The target is a DUF3299 domain-containing protein from Bowmanella: MADDFRTIEWEALLPEQDQKAFDEAPPINHSDDPFAVPQADQQEADSIQQQIDEIKRQRLNAALVSTRIRSEFDKQSLRLAGFVVPLEYHADNSVQSAFLVPYFGACIHMPPPPPNQIIYLQFPPGYKVNDIYQAYWLSGILSTQLTENEVATAAYSMQVQALSPYDQ

The starting binder is an antibody Fv: VH: QVQLVQSGAEVKKPGASVKVSCKASGYTSLIYNIHWVRQAPGQGLEWMGYIFMLFSITKYAQNFQDRVTMTRDTSISTAYMELSRLRSDDTAVYYCARQSLLKPPIGLDYWGQGTTVTVSS VL: DIVMSQSPSSLSASVGDRVTITCKSSQSLLFEKKGQNLLAWYQQKPGKSPKLLIYWEDKRASGVPDRFSGSGSGTDFTLTISSLQPEDFATYYCQQSYDGYTFGQGTKLEIK

Computed backbone of the complex, before any changes:
Amino acid sequence: MADDFRTIEWEALLPEQDQKAFDEAPPINHSDDPFAVPQADQQEADSIQQQIDEIKRQRLNAALVSTRIRSEFDKQSLRLAGFVVPLEYHADNSVQSAFLVPYFGACIHMPPPPPNQIIYLQFPPGYKVNDIYQAYWLSGILSTQLTENEVATAAYSMQVQALSPYDQ
Amino acid sequence: QVQLVQSGAEVKKPGASVKVSCKASGYTSLIYNIHWVRQAPGQGLEWMGYIFMLFSITKYAQNFQDRVTMTRDTSISTAYMELSRLRSDDTAVYYCARQSLLKPPIGLDYWGQGTTVTVSS
Amino acid sequence: DIVMSQSPSSLSASVGDRVTITCKSSQSLLFEKKGQNLLAWYQQKPGKSPKLLIYWEDKRASGVPDRFSGSGSGTDFTLTISSLQPEDFATYYCQQSYDGYTFGQGTKLEIK
Repeated sequence: MADDFRTIEWEALLPEQDQKAFDEAPPINHSDDPFAVPQADQQEADSIQQQIDEIKRQRLNAALVSTRIRSEFDKQSLRLAGFVVPLEYHADNSVQSAFLVPYFGACIHMPPPPPNQIIYLQFPPGYKVNDIYQAYWLSGILSTQLTENEVATAAYSMQVQALSPYDQ
Repeated sequence: QVQLVQSGAEVKKPGASVKVSCKASGYTSLIYNIHWVRQAPGQGLEWMGYIFMLFSITKYAQNFQDRVTMTRDTSISTAYMELSRLRSDDTAVYYCARQSLLKPPIGLDYWGQGTTVTVSS
Repeated sequence: DIVMSQSPSSLSASVGDRVTITCKSSQSLLFEKKGQNLLAWYQQKPGKSPKLLIYWEDKRASGVPDRFSGSGSGTDFTLTISSLQPEDFATYYCQQSYDGYTFGQGTKLEIK
């Protein structure tokens, strides 16, 4: 049946270690009142908190480049929405390969997604992507095969079976 | 349907801090920003900053950068804005608003009901 | 920061009128890769949260009536209401999203 694709969200592809790193990321900016408590006790507390924050920042930074995958998604019929960044084209100018990413375009200040939030797409002939700033539903068979090239690293791959504009 | 529900009104003295919460429902993805926008009595809208819910990445407006902290707890789909060293001109209604990063419209399409913060001596 | 200036600060009009509100940015809002100006318009009624009307200069948000339209170029933008209805009396704000998310100071549209 052509309609057997399970819809997932991008965060479902994050392993627990990476999700925990994002959940525990520290606030970066402010202390409240430096004069509210005795200065020696406050300085010691601030130093301990600074060490904890540095460990959490290191975990955050590792998660932002992580290639860790969730193996239960291998060979699954799935669909998810994202932006299609074409890489190669068939002779008929339809898309042959691309990356699927969760955010792109008008949000020019967002960091690149980590590799386990990028999917390498392989298309049969006949699919066109007319606007890389339009989101699309991508449906197909997901695998945990890593793809690395000069553009990016994707920790997942998909054999594409359907493409439609994201209108929902 | 998407809903943003904010915490209740606060009365604070100058020098204190306030922390306002914004709980999202009806949307399961974390691929969105929560913006904070305030409005002083009789005044216009003032953008304060945003947090990206998935990675906890923030951007603050220059005027607030040394006093504002934005955080979130993904387990309860809640964003927080904390403003420190309050002064009387921080008296305002504080709104949270969603920016989806996938679908049009690409703007602040859902808003919380607002939280009144009053700073008086 | 990008400064957004709206004019007029207020205006009075009657039901059925065509009204225009302008917004000027201190620098271009054109996102050249997509050819879109990163400018939005919001409507706010007293005691209510703002409502998105227009994004990317001229795209209507879902459920916004056809009488609202946006236009402009680079630094100069216009919101037009082609036939004013009773429910359109509100304050209107423009917002840039090119660098930060700054609002104009607002335009109050009052019933005459």

Residues are numbered sequentially along each chain, not by an antibody scheme. The site includes a largely hydrophobic stretch from target Pro102 to Pro111, the aromatic residues Trp10, Phe22, Tyr133 and Tyr166, and the acidic Glu11, Asp23 and Asp131. The heavy chain makes most of the starting contacts, while the light chain's CDR-L1 rests against target Tyr133.

All structures and binding changes here are computed predictions, not measurements. Each round mutates the parent sequence, the best design up to that point.

## Round 1

Heavy-chain Pro104, in CDR-H3, has no steady contact with the target. What does Pro104 to Phe do?

It comes out ahead in the prediction and joins the parent sequence. The new ring lies against the target's own Phe104, Cys107 and Tyr133. Heavy-chain Tyr50 also gains a hydrogen bond to the backbone of target Ile108. The larger side chain probably covers a hydrophobic patch that proline cannot reach.

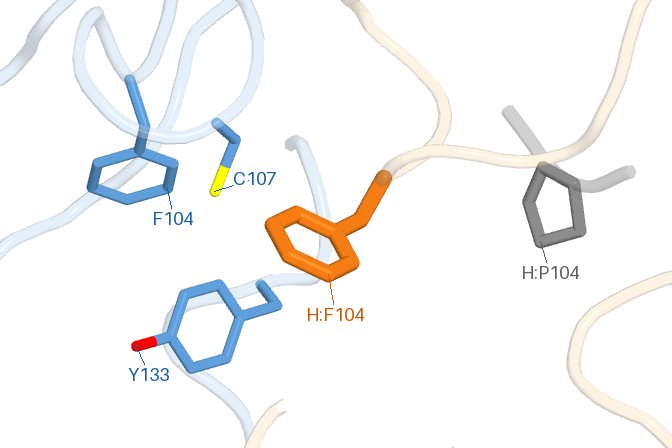
Heavy-chain Pro104 (gray, laid onto the new pose) to Phe (orange), with target Phe104, Cys107 and Tyr133 in blue. Throughout, dashed lines are the polar contacts of just the one model drawn; some don't hold up in repeat predictions, and the text doesn't count them.

## Round 2

Light-chain Lys34, in CDR-L1, forms a salt bridge with target Asp131 and leans on Tyr133. How does Lys34 to Arg fare?

The prediction is about level, so lysine stays. Arginine makes the same contacts, and its broader charged group apparently adds little.

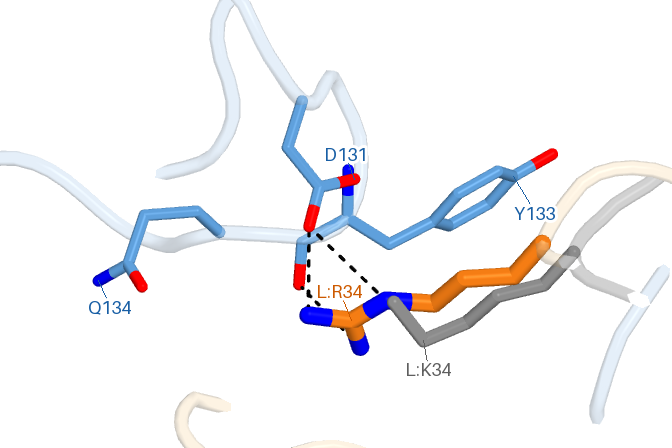
Light-chain Lys34 to Arg, beside target Asp131, Tyr133 and Gln134.

## Round 3

Neighbouring light-chain Lys33 also rests on target Tyr133. What happens when Lys33 to Glu reverses its charge?

The mutant comes out ahead in the prediction and becomes the parent sequence. Glutamate only grazes target Tyr133, and heavy-chain Ile57 loses contact with target Ile28. These contacts do not explain the gain.

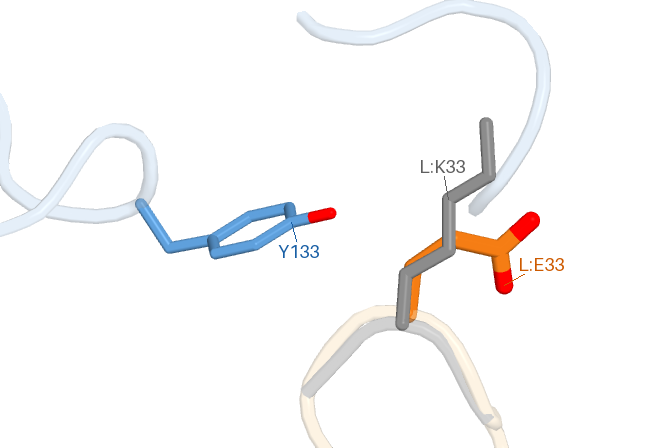
Light-chain Lys33 to Glu, beside target Tyr133.

## Round 4

In this parent sequence, light-chain Lys34 touches target Tyr133 without a steady salt bridge. What follows from Lys34 to Val?

Valine falls behind in the prediction and is dropped. It still meets target Tyr133, but light-chain Phe31 loses that ring and heavy-chain Pro105 loses target Cys107. A side chain this short may support the surrounding packing less well.

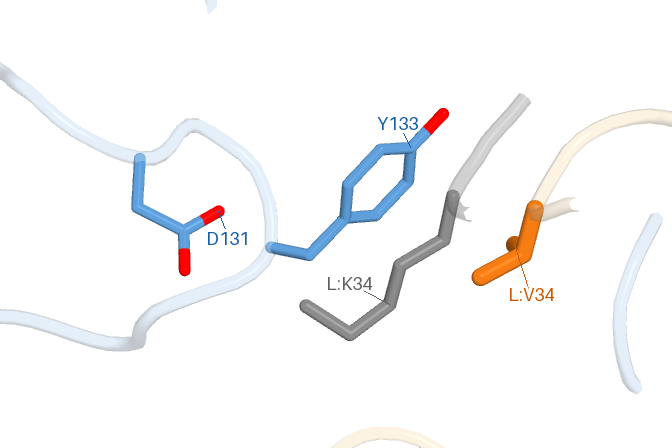
Light-chain Lys34 to Val, with target Asp131 and Tyr133.

## Round 5

Heavy-chain Ser56, in CDR-H2, hydrogen bonds to the backbone of target Phe22, while light-chain Lys34 touches target Tyr133. How do heavy-chain Ser56 to Asp and light-chain Lys34 to Ile fare together?

The pair comes out far behind in the prediction, and neither is kept. Isoleucine holds on to target Tyr133, but aspartate loses the hydrogen bond and merely brushes target Phe22 and Ala25. A negative charge near target Asp23 may be unfavorable, though this round alone cannot separate the mutations.

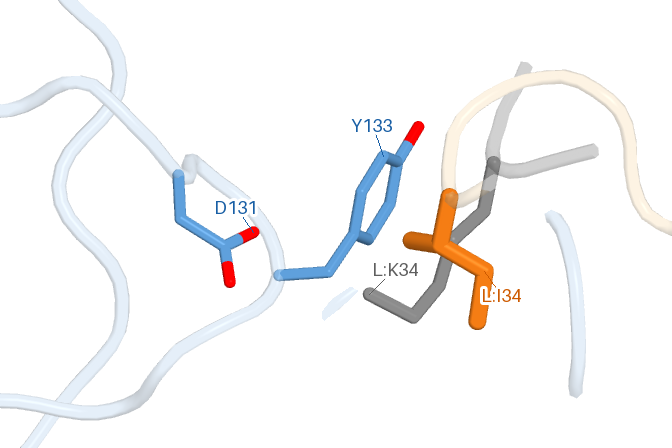
Light-chain Lys34 to Ile, with target Asp131 and Tyr133.

## Round 6

Heavy-chain Ile31, in CDR-H1, sits against target Trp10 and Pro102, and heavy-chain Ser56 bonds to the backbone of target Phe22. What comes of Ile31 to Val with Ser56 to Gly?

The prediction hardly moves, and the parent sequence stands. Valine keeps both contacts, while glycine makes no steady one. Unless the mutations offset each other, the serine's hydrogen bond seems dispensable.

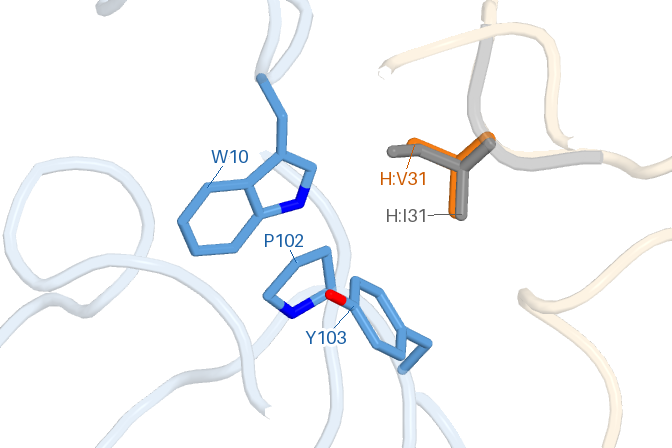
Heavy-chain Ile31 to Val, near target Trp10, Pro102 and Tyr103.

## Round 7

Heavy-chain Leu54, in CDR-H2, touches target Glu11, and light-chain Lys34 touches target Tyr133. What is the effect of heavy-chain Leu54 to Ile with light-chain Lys34 to Leu?

They come out roughly even in the prediction and are not carried forward. Isoleucine reaches target Leu14 as well as Glu11, and leucine stays on target Tyr133. Leucine plausibly stands in for the hydrocarbon part of lysine.

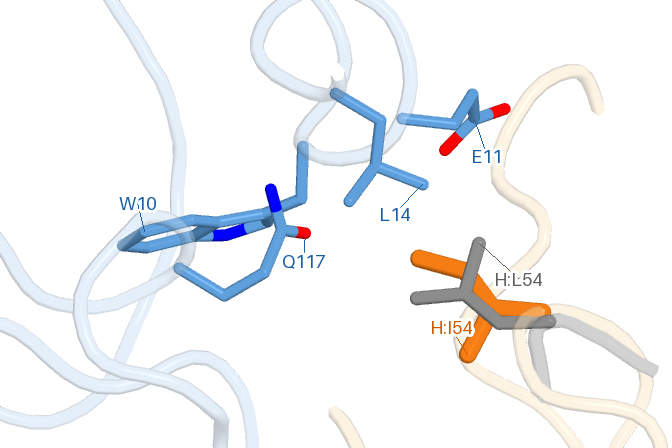
Heavy-chain Leu54 to Ile, among target Trp10, Glu11, Leu14 and Gln117.

## Round 8

Heavy-chain Phe52, in CDR-H2, lies against target Tyr103 and Met110. How does Phe52 to Leu compare?

It is a near tie in the prediction, so phenylalanine remains. Leucine keeps both partners, although some contacts change elsewhere, including a lost hydrogen bond from heavy-chain Thr28 to target Glu9. A hydrophobic side chain seems sufficient here, even without a ring.

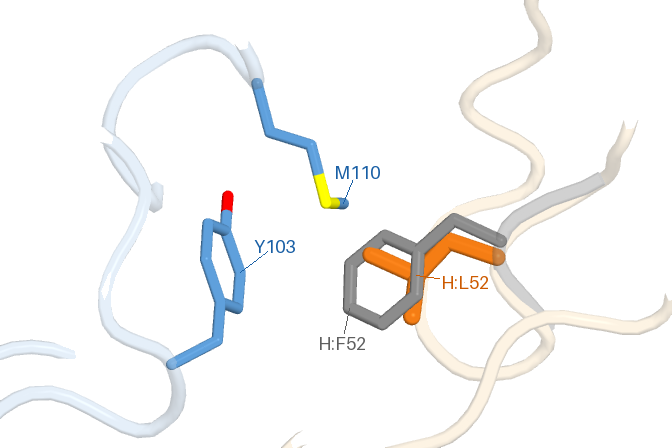
Heavy-chain Phe52 to Leu, with target Tyr103 and Met110.

## Round 9

Light-chain Phe31, in CDR-L1, contacts target Cys107 and Tyr133. Where does Phe31 to Arg leave the design?

It lands behind in the prediction and is set aside. Arginine only skims target Ala106, Cys107 and His109. A flexible, charged side chain is probably a poor substitute for a flat ring on this mostly nonpolar surface.

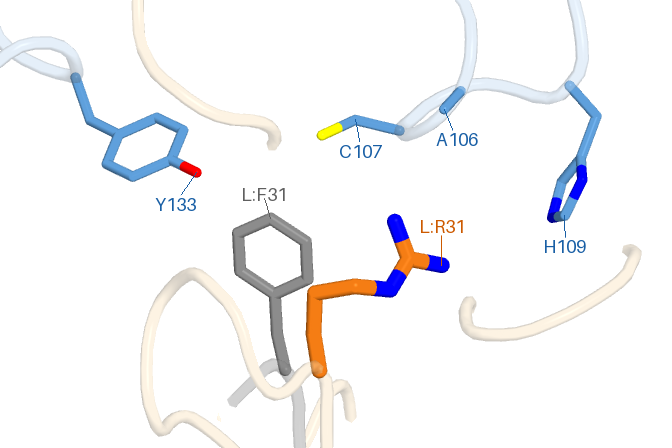
Light-chain Phe31 to Arg, near target Ala106, Cys107, His109 and Tyr133.

## Round 10

Light-chain Tyr98, in CDR-L3, hydrogen bonds through its backbone to target His109. What does Tyr98 to Asn change?

The two come out about level in the prediction, and tyrosine stays. The bond survives, likely because a backbone contact depends little on the side chain.

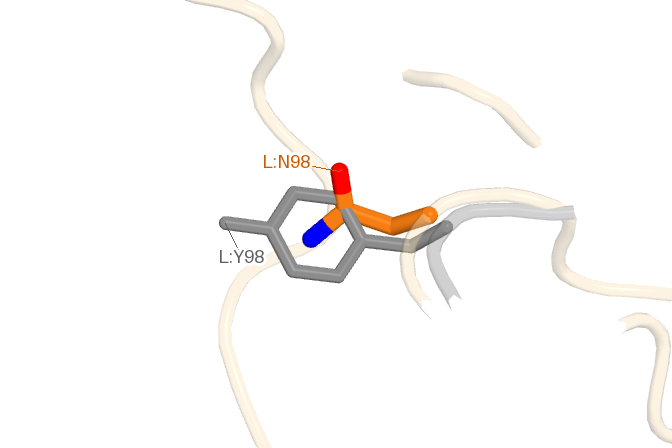
Light-chain Tyr98 to Asn, with no target residue close enough to be drawn.

## Round 11

Heavy-chain Ile31 rests on target Trp10 and Pro102. What happens with Ile31 to Leu, its isomer?

Leucine comes out behind in the prediction and is not kept. It touches the same residues, but heavy-chain Lys103 loses target Gln168 and heavy-chain Pro105 loses target Cys107. Since valine appears tolerated, this position may prefer a side chain that branches next to the backbone, though the local contacts do not show why.

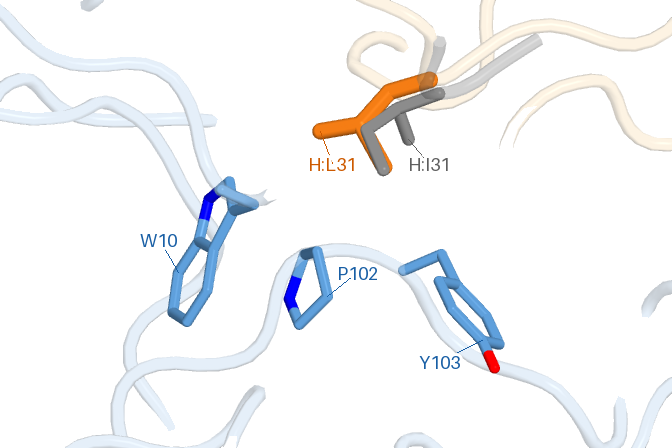
Heavy-chain Ile31 to Leu, near target Trp10, Pro102 and Tyr103.

## Round 12

In CDR-H2, heavy-chain Leu54 contacts target Glu11, and heavy-chain Thr58 grazes target Ile28. How does Leu54 to Tyr with Thr58 to Asn turn out?

The prediction puts the pair behind, so the parent sequence holds. Tyrosine meets target Glu11, Leu14 and Gln117, hydrogen bonding to the last, while asparagine brushes target Ile28, Asn29 and His30. However, heavy-chain Arg72 loses its salt bridge to target Asp23, and light-chain Tyr98 its bond to target His109. These losses may outweigh the new contacts, and either mutation could be responsible.

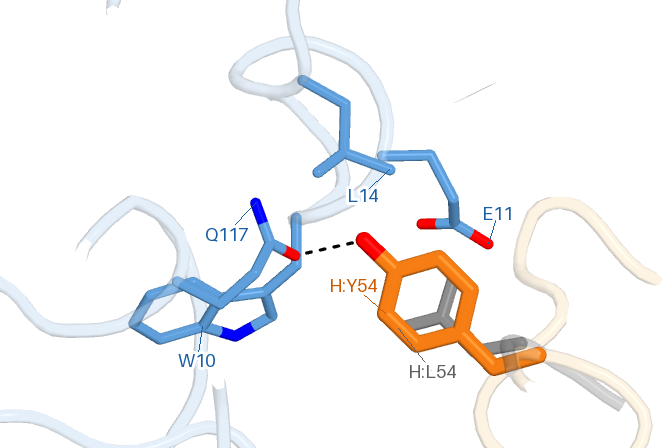
Heavy-chain Leu54 to Tyr, among target Trp10, Glu11, Leu14 and Gln117.

## Round 13

Heavy-chain Phe104 nestles against target Phe104, Cys107 and Tyr133. What results when Phe104 to Tyr adds a hydroxyl to the heavy-chain ring?

This design comes out behind in the prediction, and phenylalanine stays. Tyrosine keeps those contacts and adds target Phe83, while heavy-chain Lys103 loses target Gln168. Placing a polar hydroxyl in a hydrophobic patch without a hydrogen-bond partner is the likely cost.

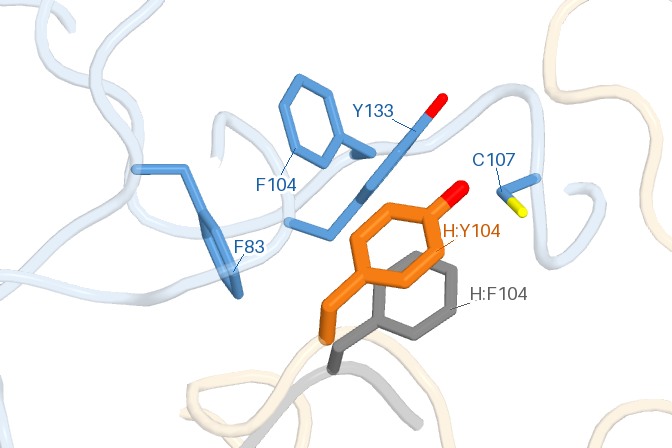
Heavy-chain Phe104 to Tyr, with target Phe83, Phe104, Cys107 and Tyr133.

## Round 14

Heavy-chain Ile57, in CDR-H2, touches target Pro111, while heavy-chain Ser100, in CDR-H3, has no lasting target contact. What do Ile57 to Tyr and Ser100 to Asp do together?

They come out ahead in the prediction, and both enter the parent sequence. Tyrosine covers target Met110 and Pro111 and hydrogen bonds to the backbone of His109, whereas aspartate scarcely reaches target Tyr166. Nearby, heavy-chain Phe55 trades target Tyr103 and Pro114 for Pro111. The tyrosine's contacts offer a plausible explanation, but neither mutation is tested alone.

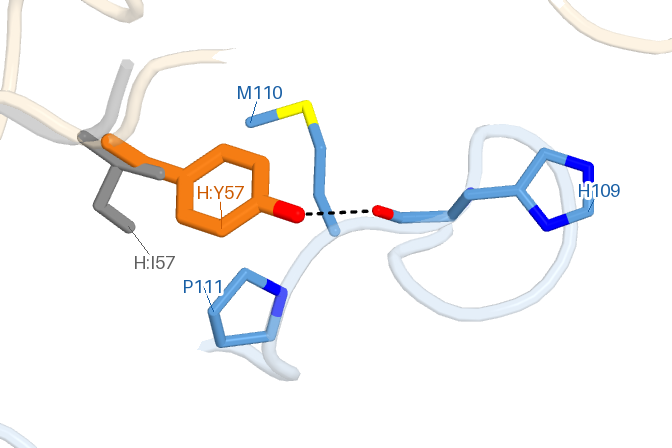
Heavy-chain Ile57 to Tyr, beside target His109, Met110 and Pro111.

## Round 15

Heavy-chain Leu101, in CDR-H3, sits among target Tyr103, Ile108 and Met110. How does Leu101 to Gly fare?

Glycine ends up behind in the prediction and is discarded. It has only faint contact with target Phe83 and Pro102, the binder shifts on the target, and heavy-chain Tyr57 loses its hydrogen bond. Leucine probably acts as a hydrophobic anchor that sets the binder's position.

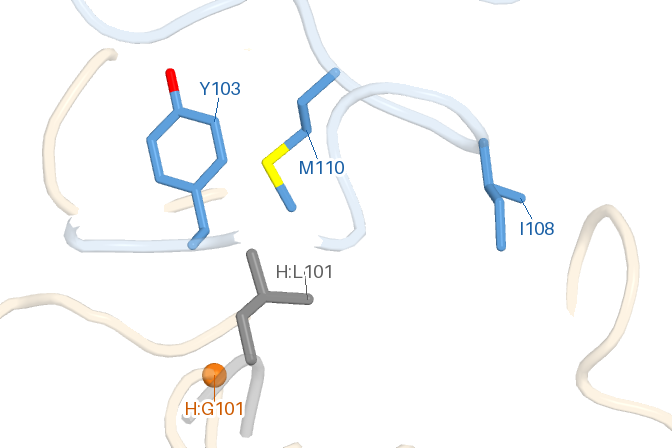
Heavy-chain Leu101 to Gly, with target Tyr103, Ile108 and Met110.

## Round 16

In the current parent sequence, light-chain Lys34 again pairs with target Asp131 and leans on Tyr133. What does Lys34 to Ile do by itself?

It comes out about even in the prediction, so lysine is retained. Isoleucine keeps target Tyr133 and gives up the salt bridge, which therefore seems to matter little. This points to heavy-chain Ser56 to Asp as the main problem in round 5, although the parent sequences differ.

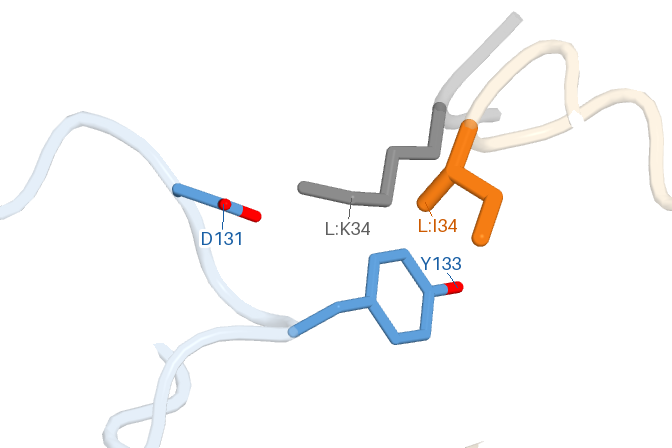
Light-chain Lys34 to Ile, beside target Asp131 and Tyr133.

## The final design

The best design, from round 14, has this sequence: VH: QVQLVQSGAEVKKPGASVKVSCKASGYTSLIYNIHWVRQAPGQGLEWMGYIFMLFSYTKYAQNFQDRVTMTRDTSISTAYMELSRLRSDDTAVYYCARQDLLKFPIGLDYWGQGTTVTVSS VL: DIVMSQSPSSLSASVGDRVTITCKSSQSLLFEEKGQNLLAWYQQKPGKSPKLLIYWEDKRASGVPDRFSGSGSGTDFTLTISSLQPEDFATYYCQQSYDGYTFGQGTKLEIK

It carries heavy-chain Ile57 to Tyr, Ser100 to Asp and Pro104 to Phe, plus light-chain Lys33 to Glu. It comes out far ahead of the start in the prediction, and its interface is modelled with confidence.

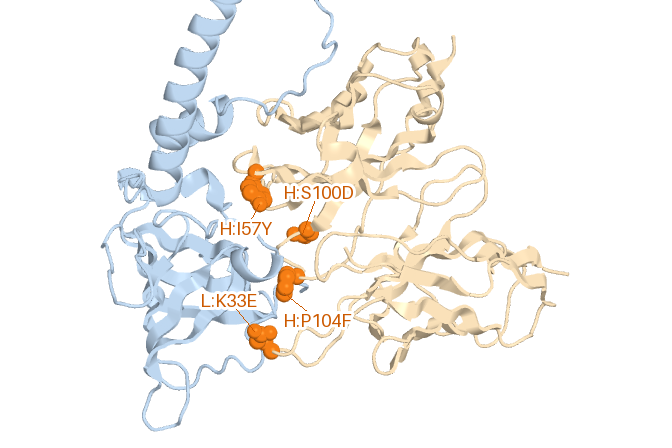
The final complex, with the target in pale blue, the binder in pale orange and the mutated side chains as orange spheres.

## What this target wants

The predictions favor hydrophobic coverage of target Tyr103, Cys107, Ile108, Met110 and Tyr133. Heavy-chain Leu101, heavy-chain Phe104 and light-chain Phe31 appear to carry this core, supported by phenylalanine or leucine at heavy-chain position 52. Against target Trp10 and Pro102, heavy-chain position 31 suits isoleucine and probably valine. Heavy-chain Tyr57 and Asp100 are favored as a pair, and light-chain Glu33 is favored for reasons the contacts leave open. Light-chain position 34 seems to need a side chain larger than valine against target Tyr133, with the positive charge optional.

The predictions disfavor making the core more polar or hollowing it out, as with heavy-chain Tyr104, light-chain Arg31 or heavy-chain Gly101. They also argue against heavy-chain Leu31, heavy-chain Tyr54 combined with Asn58, and probably aspartate at heavy-chain position 56, near target Phe22 and Asp23.